# Shaping a minibinder against a Bacillota multidrug transporter

The surface this binder covers belongs to a multidrug transporter from Bacillota. It is mostly helical, with phenylalanine, isoleucine and leucine side chains among charged and polar ones, and loops complete the site.

The target, possibly one domain of the protein: MEKDWKLFKKKLGGWQEAYMDKLIEEYKDILNSDALSSDKYWALRKKIYEDYKSPGVLARDVSRSNMFIILLGLLRDEAITMDDLDEFSDELKEDIEQFIKQEKTFSAKKSHV

The starting binder, 63 residues long: SRRMRRLIRYLRDISKAIKKYAKNGYDPDQIRQLQIGLLAFGLPMIANSNDDDDIEEIRRILA

Folding the sequences together gives this model.
Amino acid sequence: MEKDWKLFKKKLGGWQEAYMDKLIEEYKDILNSDALSSDKYWALRKKIYEDYKSPGVLARDVSRSNMFIILLGLLRDEAITMDDLDEFSDELKEDIEQFIKQEKTFSAKKSHV
Amino acid sequence: SRRMRRLIRYLRDISKAIKKYAKNGYDPDQIRQLQIGLLAFGLPMIANSNDDDDIEEIRRILA
């Protein structure tokens, strides 16, 4: 049974809407600052361009095989937390936590090479 | 084991995503993130595996 996949398809849109609500508040802050109008324009354009790369804004190739990768990206960008995965299988949550732990350990070692 | 085969499937999926992102011209930073994840996840799997077929498959994916 693909319970995790069915949950993921059901929840992804809501997660993305909530994340984009957060981004909209950040854009408002840029526009409300005391900077020059040109500085605000180019900062906003740059911010939007970088933000659309997140799976919280645009999830690429949504499929059973890419679900794991998309979930990792959502967690990295703080579009979701592990609490959002509460209804998902323990197996998936354990695999996600292991991946994140090993990625952090590897990145710490890579700083010496 | 059943867990090892599942983890190898994750590695294959990440490797395929890297190739697809590169072919489609997606952001280099996203590709590099996936590459780091692939190595960070795959290298400990080689160190912890006792199955030569699994080790060879993981090495092929990481190459």
């Amino acid at each position: 049974m693909e319970k995790d996949w069915k949950l993921f398809k059901k929840k992804l849109g809501g997660w993305q809407e909530a994340y984009m609500d957060k981004l909209i508040e950040e854009y408002k802050d840029i526009l409300n600052s005391d900077a020059l109008s040109s500085d605000k324009y180019w900062a906003l354009r740059k911010k939007i361009y970088e933000d659309y790369k997140s799976p919280g804004v645009l999830a690429r190739d949504v499929s059973r095989s890419n679900m794991f990768i998309i979930l990792l990206g959502l967690l990295r960008d703080e579009a979701i937390t592990m609490d959002d995965l509460d209804e998902f299988s323990d197996e998936l949550k354990e695999d996600i936590e292991q991946f994140i732990k090993q990625e952090k350990t590897f990145s710490a070692k890579k700083s010496h090479v | 084991s059943r867990r090892m085969r599942r983890l190898i499937r994750y590695l294959r999926d990440i490797s395929k995503a890297i190739k697809k992102y590169a072919k489609n011209g997606y952001d280099p930073d996203q590709i590099r993130q996936l590459q780091i994840g692939l190595l960070a996840f795959g290298l400990p799997m080689i160190a912890n595996s006792n199955d030569d077929d699994d080790i060879e498959e993981i090495r092929r994916i990481l190459a």

The binder meets this surface with two helices and their connecting loop. Every structure and outcome here is computed, and none is measured. Each variant is compared with the working design, meaning the best so far, and all substitutions are in the binder.

## Y10H

Is Y10H harmful or helpful? Very helpful, the prediction says, and it enters the working design. Like tyrosine, histidine at this first-helix position packs against the target's Phe68 and Asp95 and hydrogen-bonds to Asp95. Nearby, binder Leu7 gains contact with Asp95. The smaller ring may fit better, though its unchanged contacts cannot explain so large a gain.

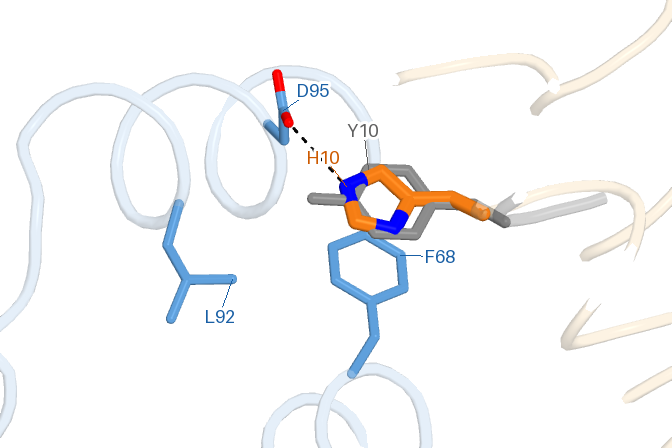
Y10H beside Phe68, Leu92 and Asp95, with the old side chain gray, the new one orange and target residues blue. Each close-up shows one of several predicted models, with close polar atoms joined by dashes; the text follows the consensus of the predictions, so the two can differ.

## Y26A

Does the Y26A variant bind more tightly or more loosely? More tightly, as modelled, so it is carried forward. Alanine keeps the loop's contact with target Arg60, while binder Leu7 and His10 reach target Phe99. Removing the bulky ring may let the first helix settle closer.

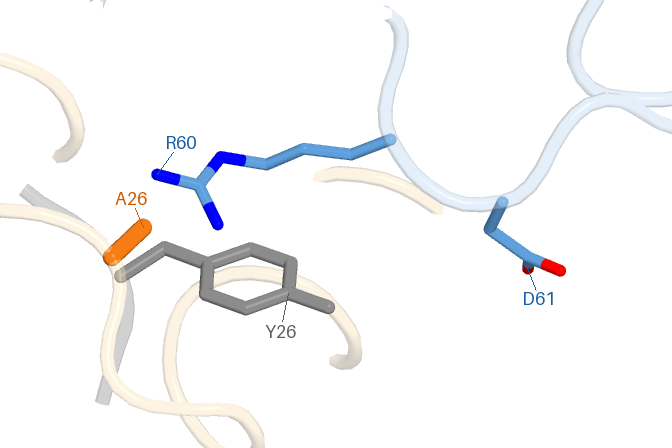
Y26A beside target Arg60 and Asp61.

## D27N

What happens to binding with D27N? Predicted binding gets much weaker, and Asp27 stays. This loop aspartate forms a salt bridge with target Lys53 and a hydrogen bond to target Tyr49, whereas asparagine only grazes Lys53. Since the two side chains are similar in size, the lost charge is the likely cause.

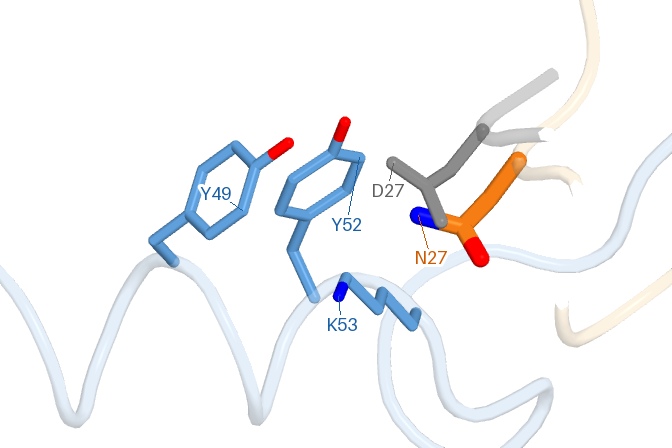
D27N beside target Tyr49, Tyr52 and Lys53.

## D13N

Does D13N hurt or help? Neither, by prediction, and the working design stands. Both side chains rest on target Ser65 from the first helix, and asparagine adds a hydrogen bond to its backbone. With no salt bridge to lose, this charge seems dispensable.

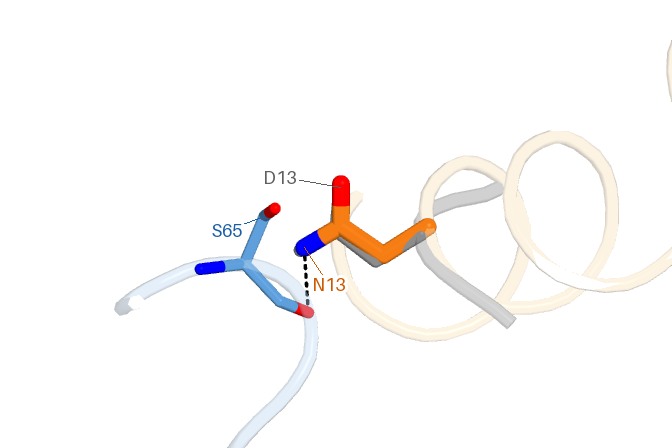
D13N beside target Ser65.

## H10Y

Would H10Y tighten or loosen the binder's hold? The computed hold is far looser, so His10 remains. Tyrosine keeps the contacts with target Phe68 and Asp95 but misses Phe99, and binder Ile14 and Met45 lose packing too. Histidine is thus preferred with either tyrosine or alanine at position 26.

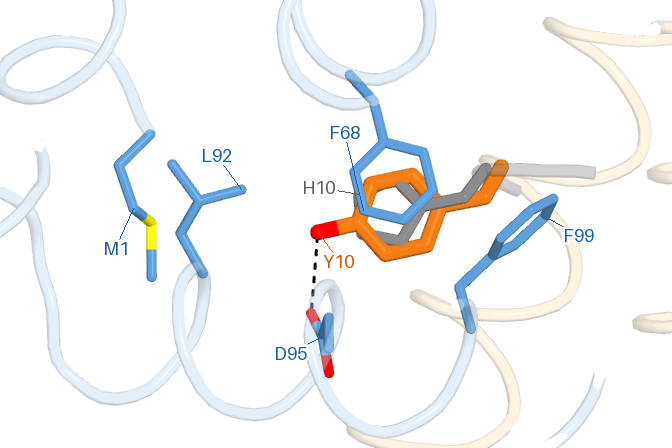
H10Y among target Phe68, Asp95 and Phe99.

## A26Q and A40G

What happens if we combine A26Q and A40G? Modelled binding weakens sharply, and both alanines stay. Gln26 still lies against target Arg60. In the second helix, Ala40 packs against target Glu103 and Phe106, while glycine merely brushes Gln102 and Phe106. Glycine removes a methyl group and tends to destabilize helices, but either substitution could be responsible.

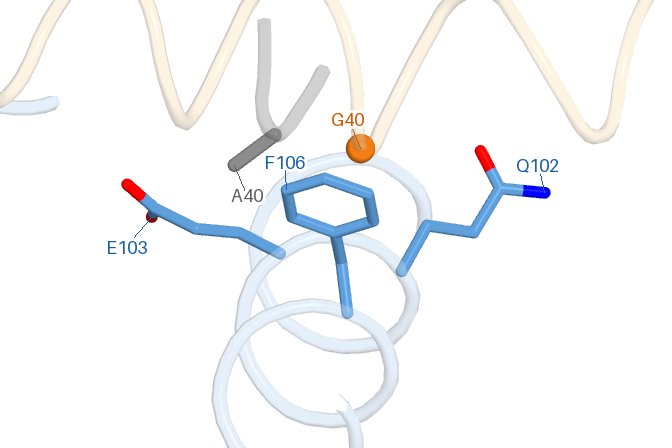
A40G beside target Gln102, Glu103 and Phe106.

## R3T and F41V

Are R3T and F41V together harmful or helpful? Neither, the calculation suggests, so they are set aside. Thr3 gives up the first helix's hydrogen bond to target Gln98. In the second helix, Val41 loses target Leu72 and Glu103 but keeps Phe99, which binder Leu11 now also touches, perhaps in compensation.

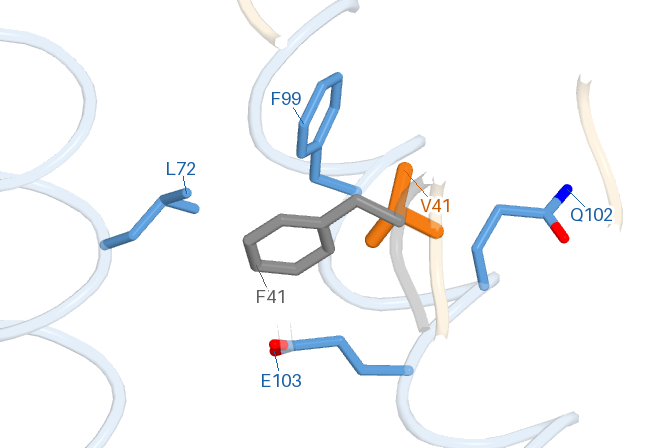
F41V among target Leu72, Phe99, Gln102 and Glu103.

## R6K and L7A

Is binding tighter or looser with R6K and L7A? Far looser, by prediction, and the pair is dropped. In the working design's first helix, Arg6 forms a salt bridge with target Asp95, and Leu7 lies against Asp95 and Phe99. The variant cannot be placed reliably, so its contacts are unknown, as is each substitution's share of the loss.

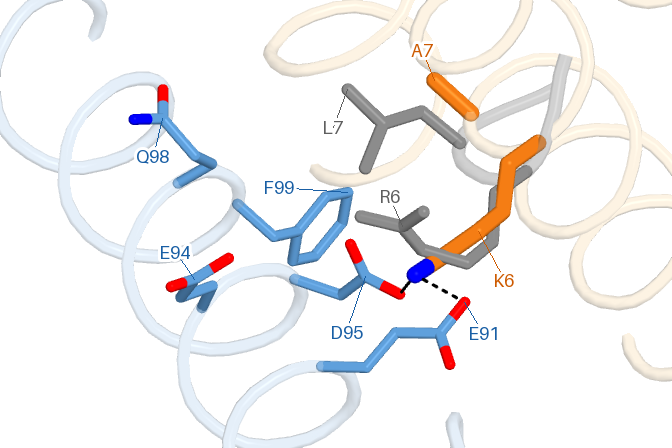
R6K and L7A with target Glu91, Asp95 and Phe99.

## R3K and F41H

What do R3K and F41H do to binding? Little, as computed, and neither is kept. Lys3 trades the hydrogen bond to target Gln98 for a salt bridge with Glu94. His41 loses target Leu72, but still touches Phe99 and Glu103 and hydrogen-bonds to the Phe99 backbone. The exchanges may simply balance.

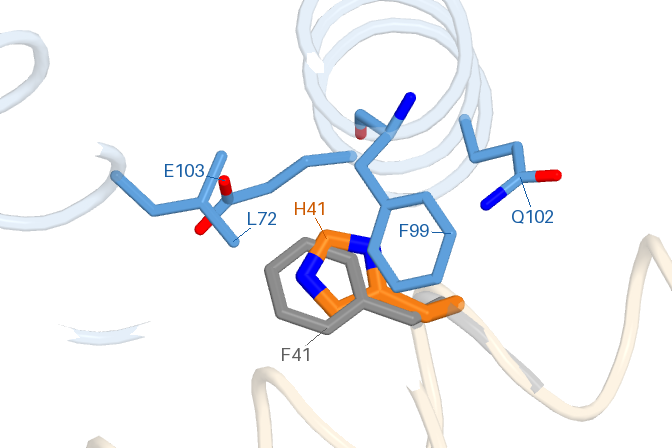
F41H among target Leu72, Phe99, Gln102 and Glu103.

## H10Y and M45I

Does H10Y paired with M45I help or harm? It does great harm to predicted binding, so the working design holds. Tyr10 again misses target Phe99, and Ile45 in the second helix loses methionine's contact with that ring. Because H10Y alone is so costly, we cannot judge M45I.

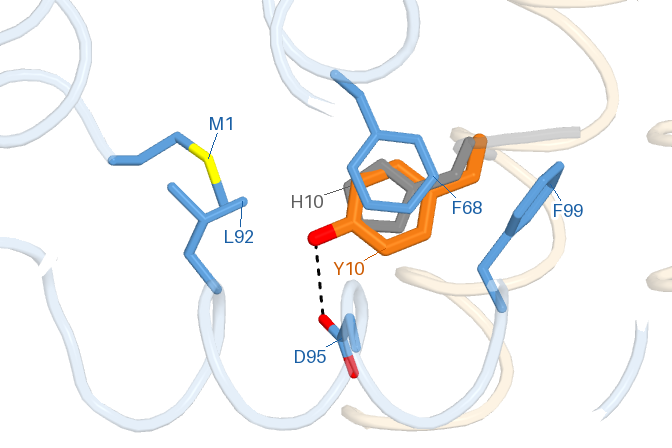
H10Y beside target Phe68, Asp95 and Phe99.

## D27I and L34Y

Would the variant with D27I and L34Y bind more tightly or more loosely? Much more loosely, as modelled, and it is discarded. Isoleucine cannot replace Asp27's salt bridge to target Lys53, and tyrosine adds bulk where Leu34, in the second helix, skims target Ile69 and Arg76. Either could matter, but no trustworthy pose emerges to show how.

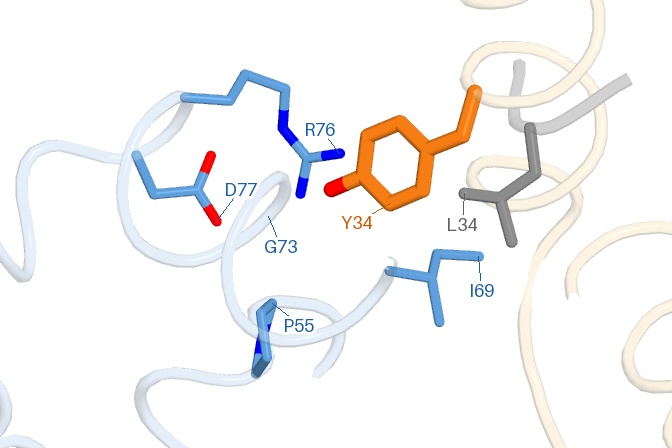
L34Y, with the variant laid onto the earlier design's pose, near target Ile69, Gly73 and Arg76.

## Q33F and P44W

What happens if we go with Q33F and P44W? Predicted binding improves, and both second-helix substitutions join the working design. Gln33 has no stable partner, whereas Phe33 lies against target Leu72, Arg76, Phe99 and Glu103. Trp44 keeps proline's contact with target Gln102 and adds Gln98. The rings plausibly bury more surface, but the pose also shifts, and neither earns the credit alone.

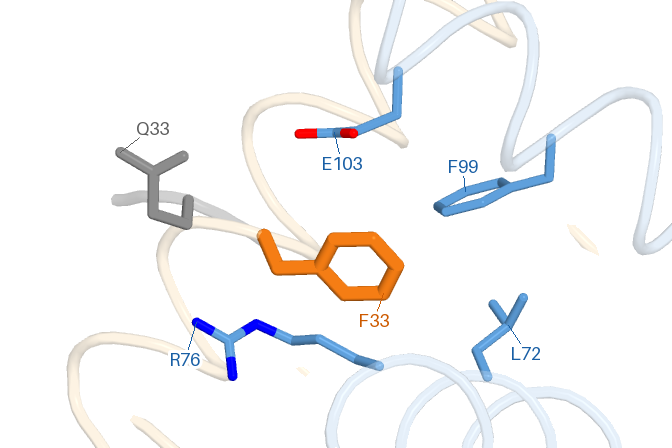
Q33F, with the old binder laid onto the new pose, among target Leu72, Arg76, Phe99 and Glu103.

## Q30R

Is Q30R helpful or harmful? Neither, in the model, so it is not adopted. Gln30, early in the second helix, hardly reaches the target. Arginine hydrogen-bonds to the backbone of target Lys53 and forms a salt bridge with Asp77, but repulsion from target Arg76 may cancel those gains.

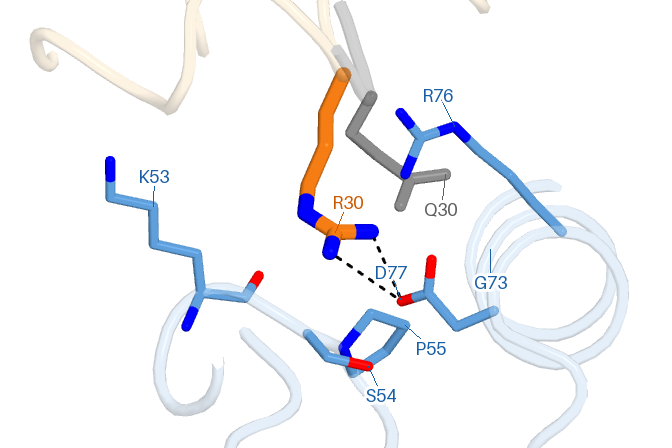
Q30R near target Lys53, Arg76 and Asp77.

## D13Y and F41L

Do D13Y and F41L tighten or loosen binding? Neither; expected binding is about the same, and the working design is unchanged. Tyr13 touches target Ser65 just as aspartate does. Leu41 keeps target Phe99 while exchanging Gln98 for Gln102, so both positions appear tolerant.

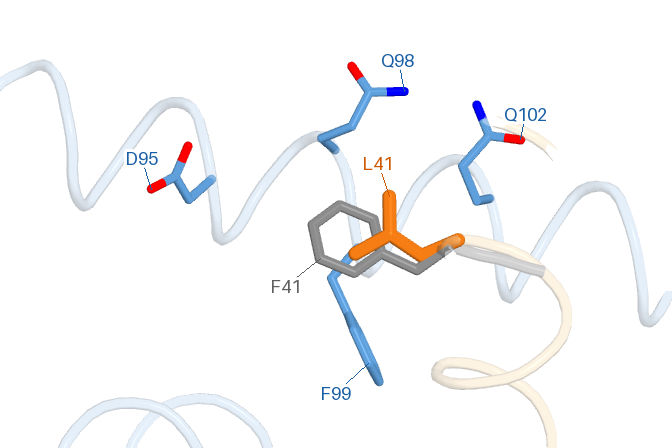
F41L beside target Gln98, Phe99 and Gln102.

## N24D and G37K

What becomes of binding with N24D and G37K? It is predicted to weaken, and both are left behind. Asp24, late in the first helix, puts a negative charge near target Asp61. Lys37 forms a salt bridge with target Glu103, which glycine scarcely touches, but binder Phe33 loses target Phe99. Repulsion, crowding or both may outweigh the new bridge.

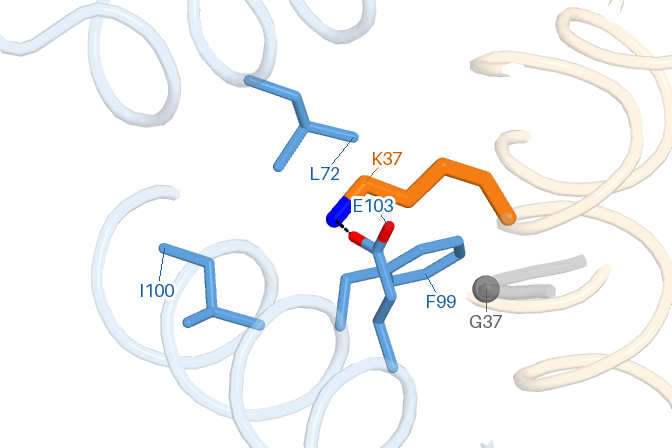
G37K among target Leu72, Phe99 and Glu103.

## N24H

Does N24H harm or help? Neither, the prediction suggests, and Asn24 stays. Asparagine only brushes target Arg60 in this design, and histidine finds no lasting contact, so there seems little to gain or lose.

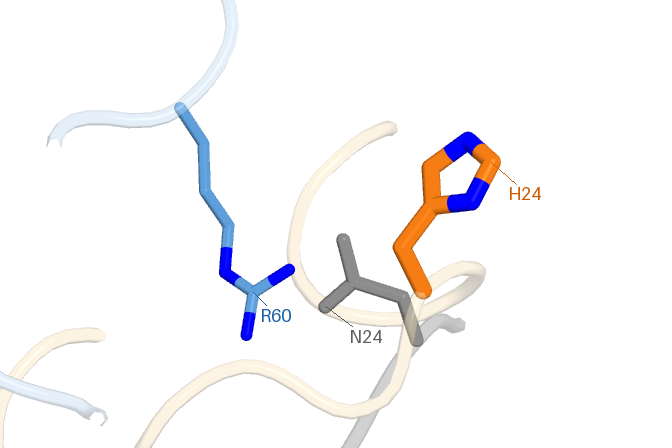
N24H beside target Arg60.

## Q30L and L39I

Does the variant with Q30L and L39I bind more tightly or more loosely? More tightly, as computed, and both are kept. Leu30 packs against target Pro55, which glutamine only grazes, while Ile39 preserves the second helix's contact with target Phe106. Binder Asn24 also gains hydrogen bonds to target Arg60. Better nonpolar packing is a plausible reason, though the two substitutions are never tested apart.

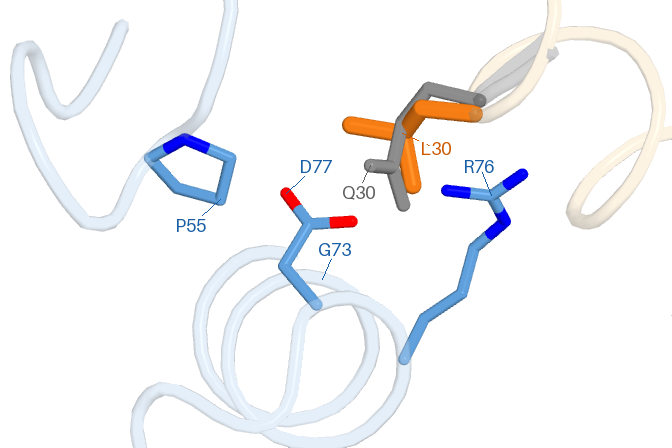
Q30L near target Pro55, Gly73 and Arg76.

## What this target wants from a binder

The best design carries Y10H, Y26A, Q30L, Q33F, L39I and P44W. Its interface is modelled with confidence, and it is predicted to bind far better than the starting binder.

Its sequence: SRRMRRLIRHLRDISKAIKKYAKNGADPDLIRFLQIGLIAFGLWMIANSNDDDDIEEIRRILA

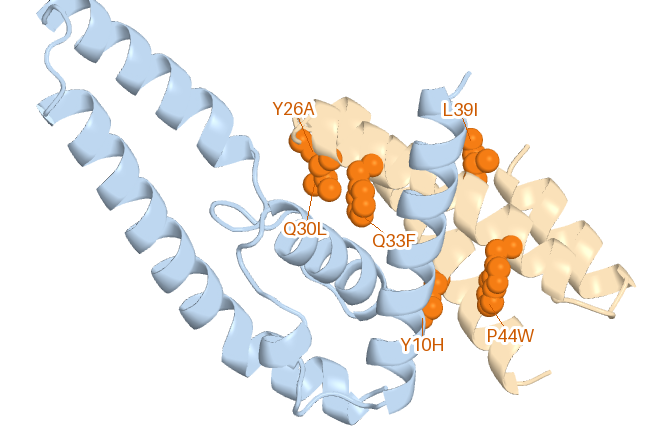
The whole final complex, with the target pale blue, the binder pale orange and side chains that differ from the start as orange spheres.

In the first helix, the predictions strongly favor histidine over tyrosine at position 10, against target Phe68 and Asp95. They also favor leaving Arg6 and Leu7 together beside Asp95, while the untested Ile14 supplies nonpolar packing. In the loop, they prefer a small alanine at 26 and aspartate at 27 near target Lys53, although the final model no longer shows that salt bridge.

In the second helix, the predictions favor nonpolar side chains, tested in pairs: Phe33 with Trp44, and Leu30 with Ile39. With Ala40, these cover the target from Pro55 across Phe99 to Phe106. Binder positions 3, 13 and 41 appear permissive, though every residue tried at 41 retains contact with target Phe99.

The predictions argue against neutralizing Asp27 and, less certainly because the changes come paired, against glycine at 40, an acid at 24 or lysine at 37. A new hydrogen bond or salt bridge does not by itself promise better predicted binding, especially when a like charge sits close by.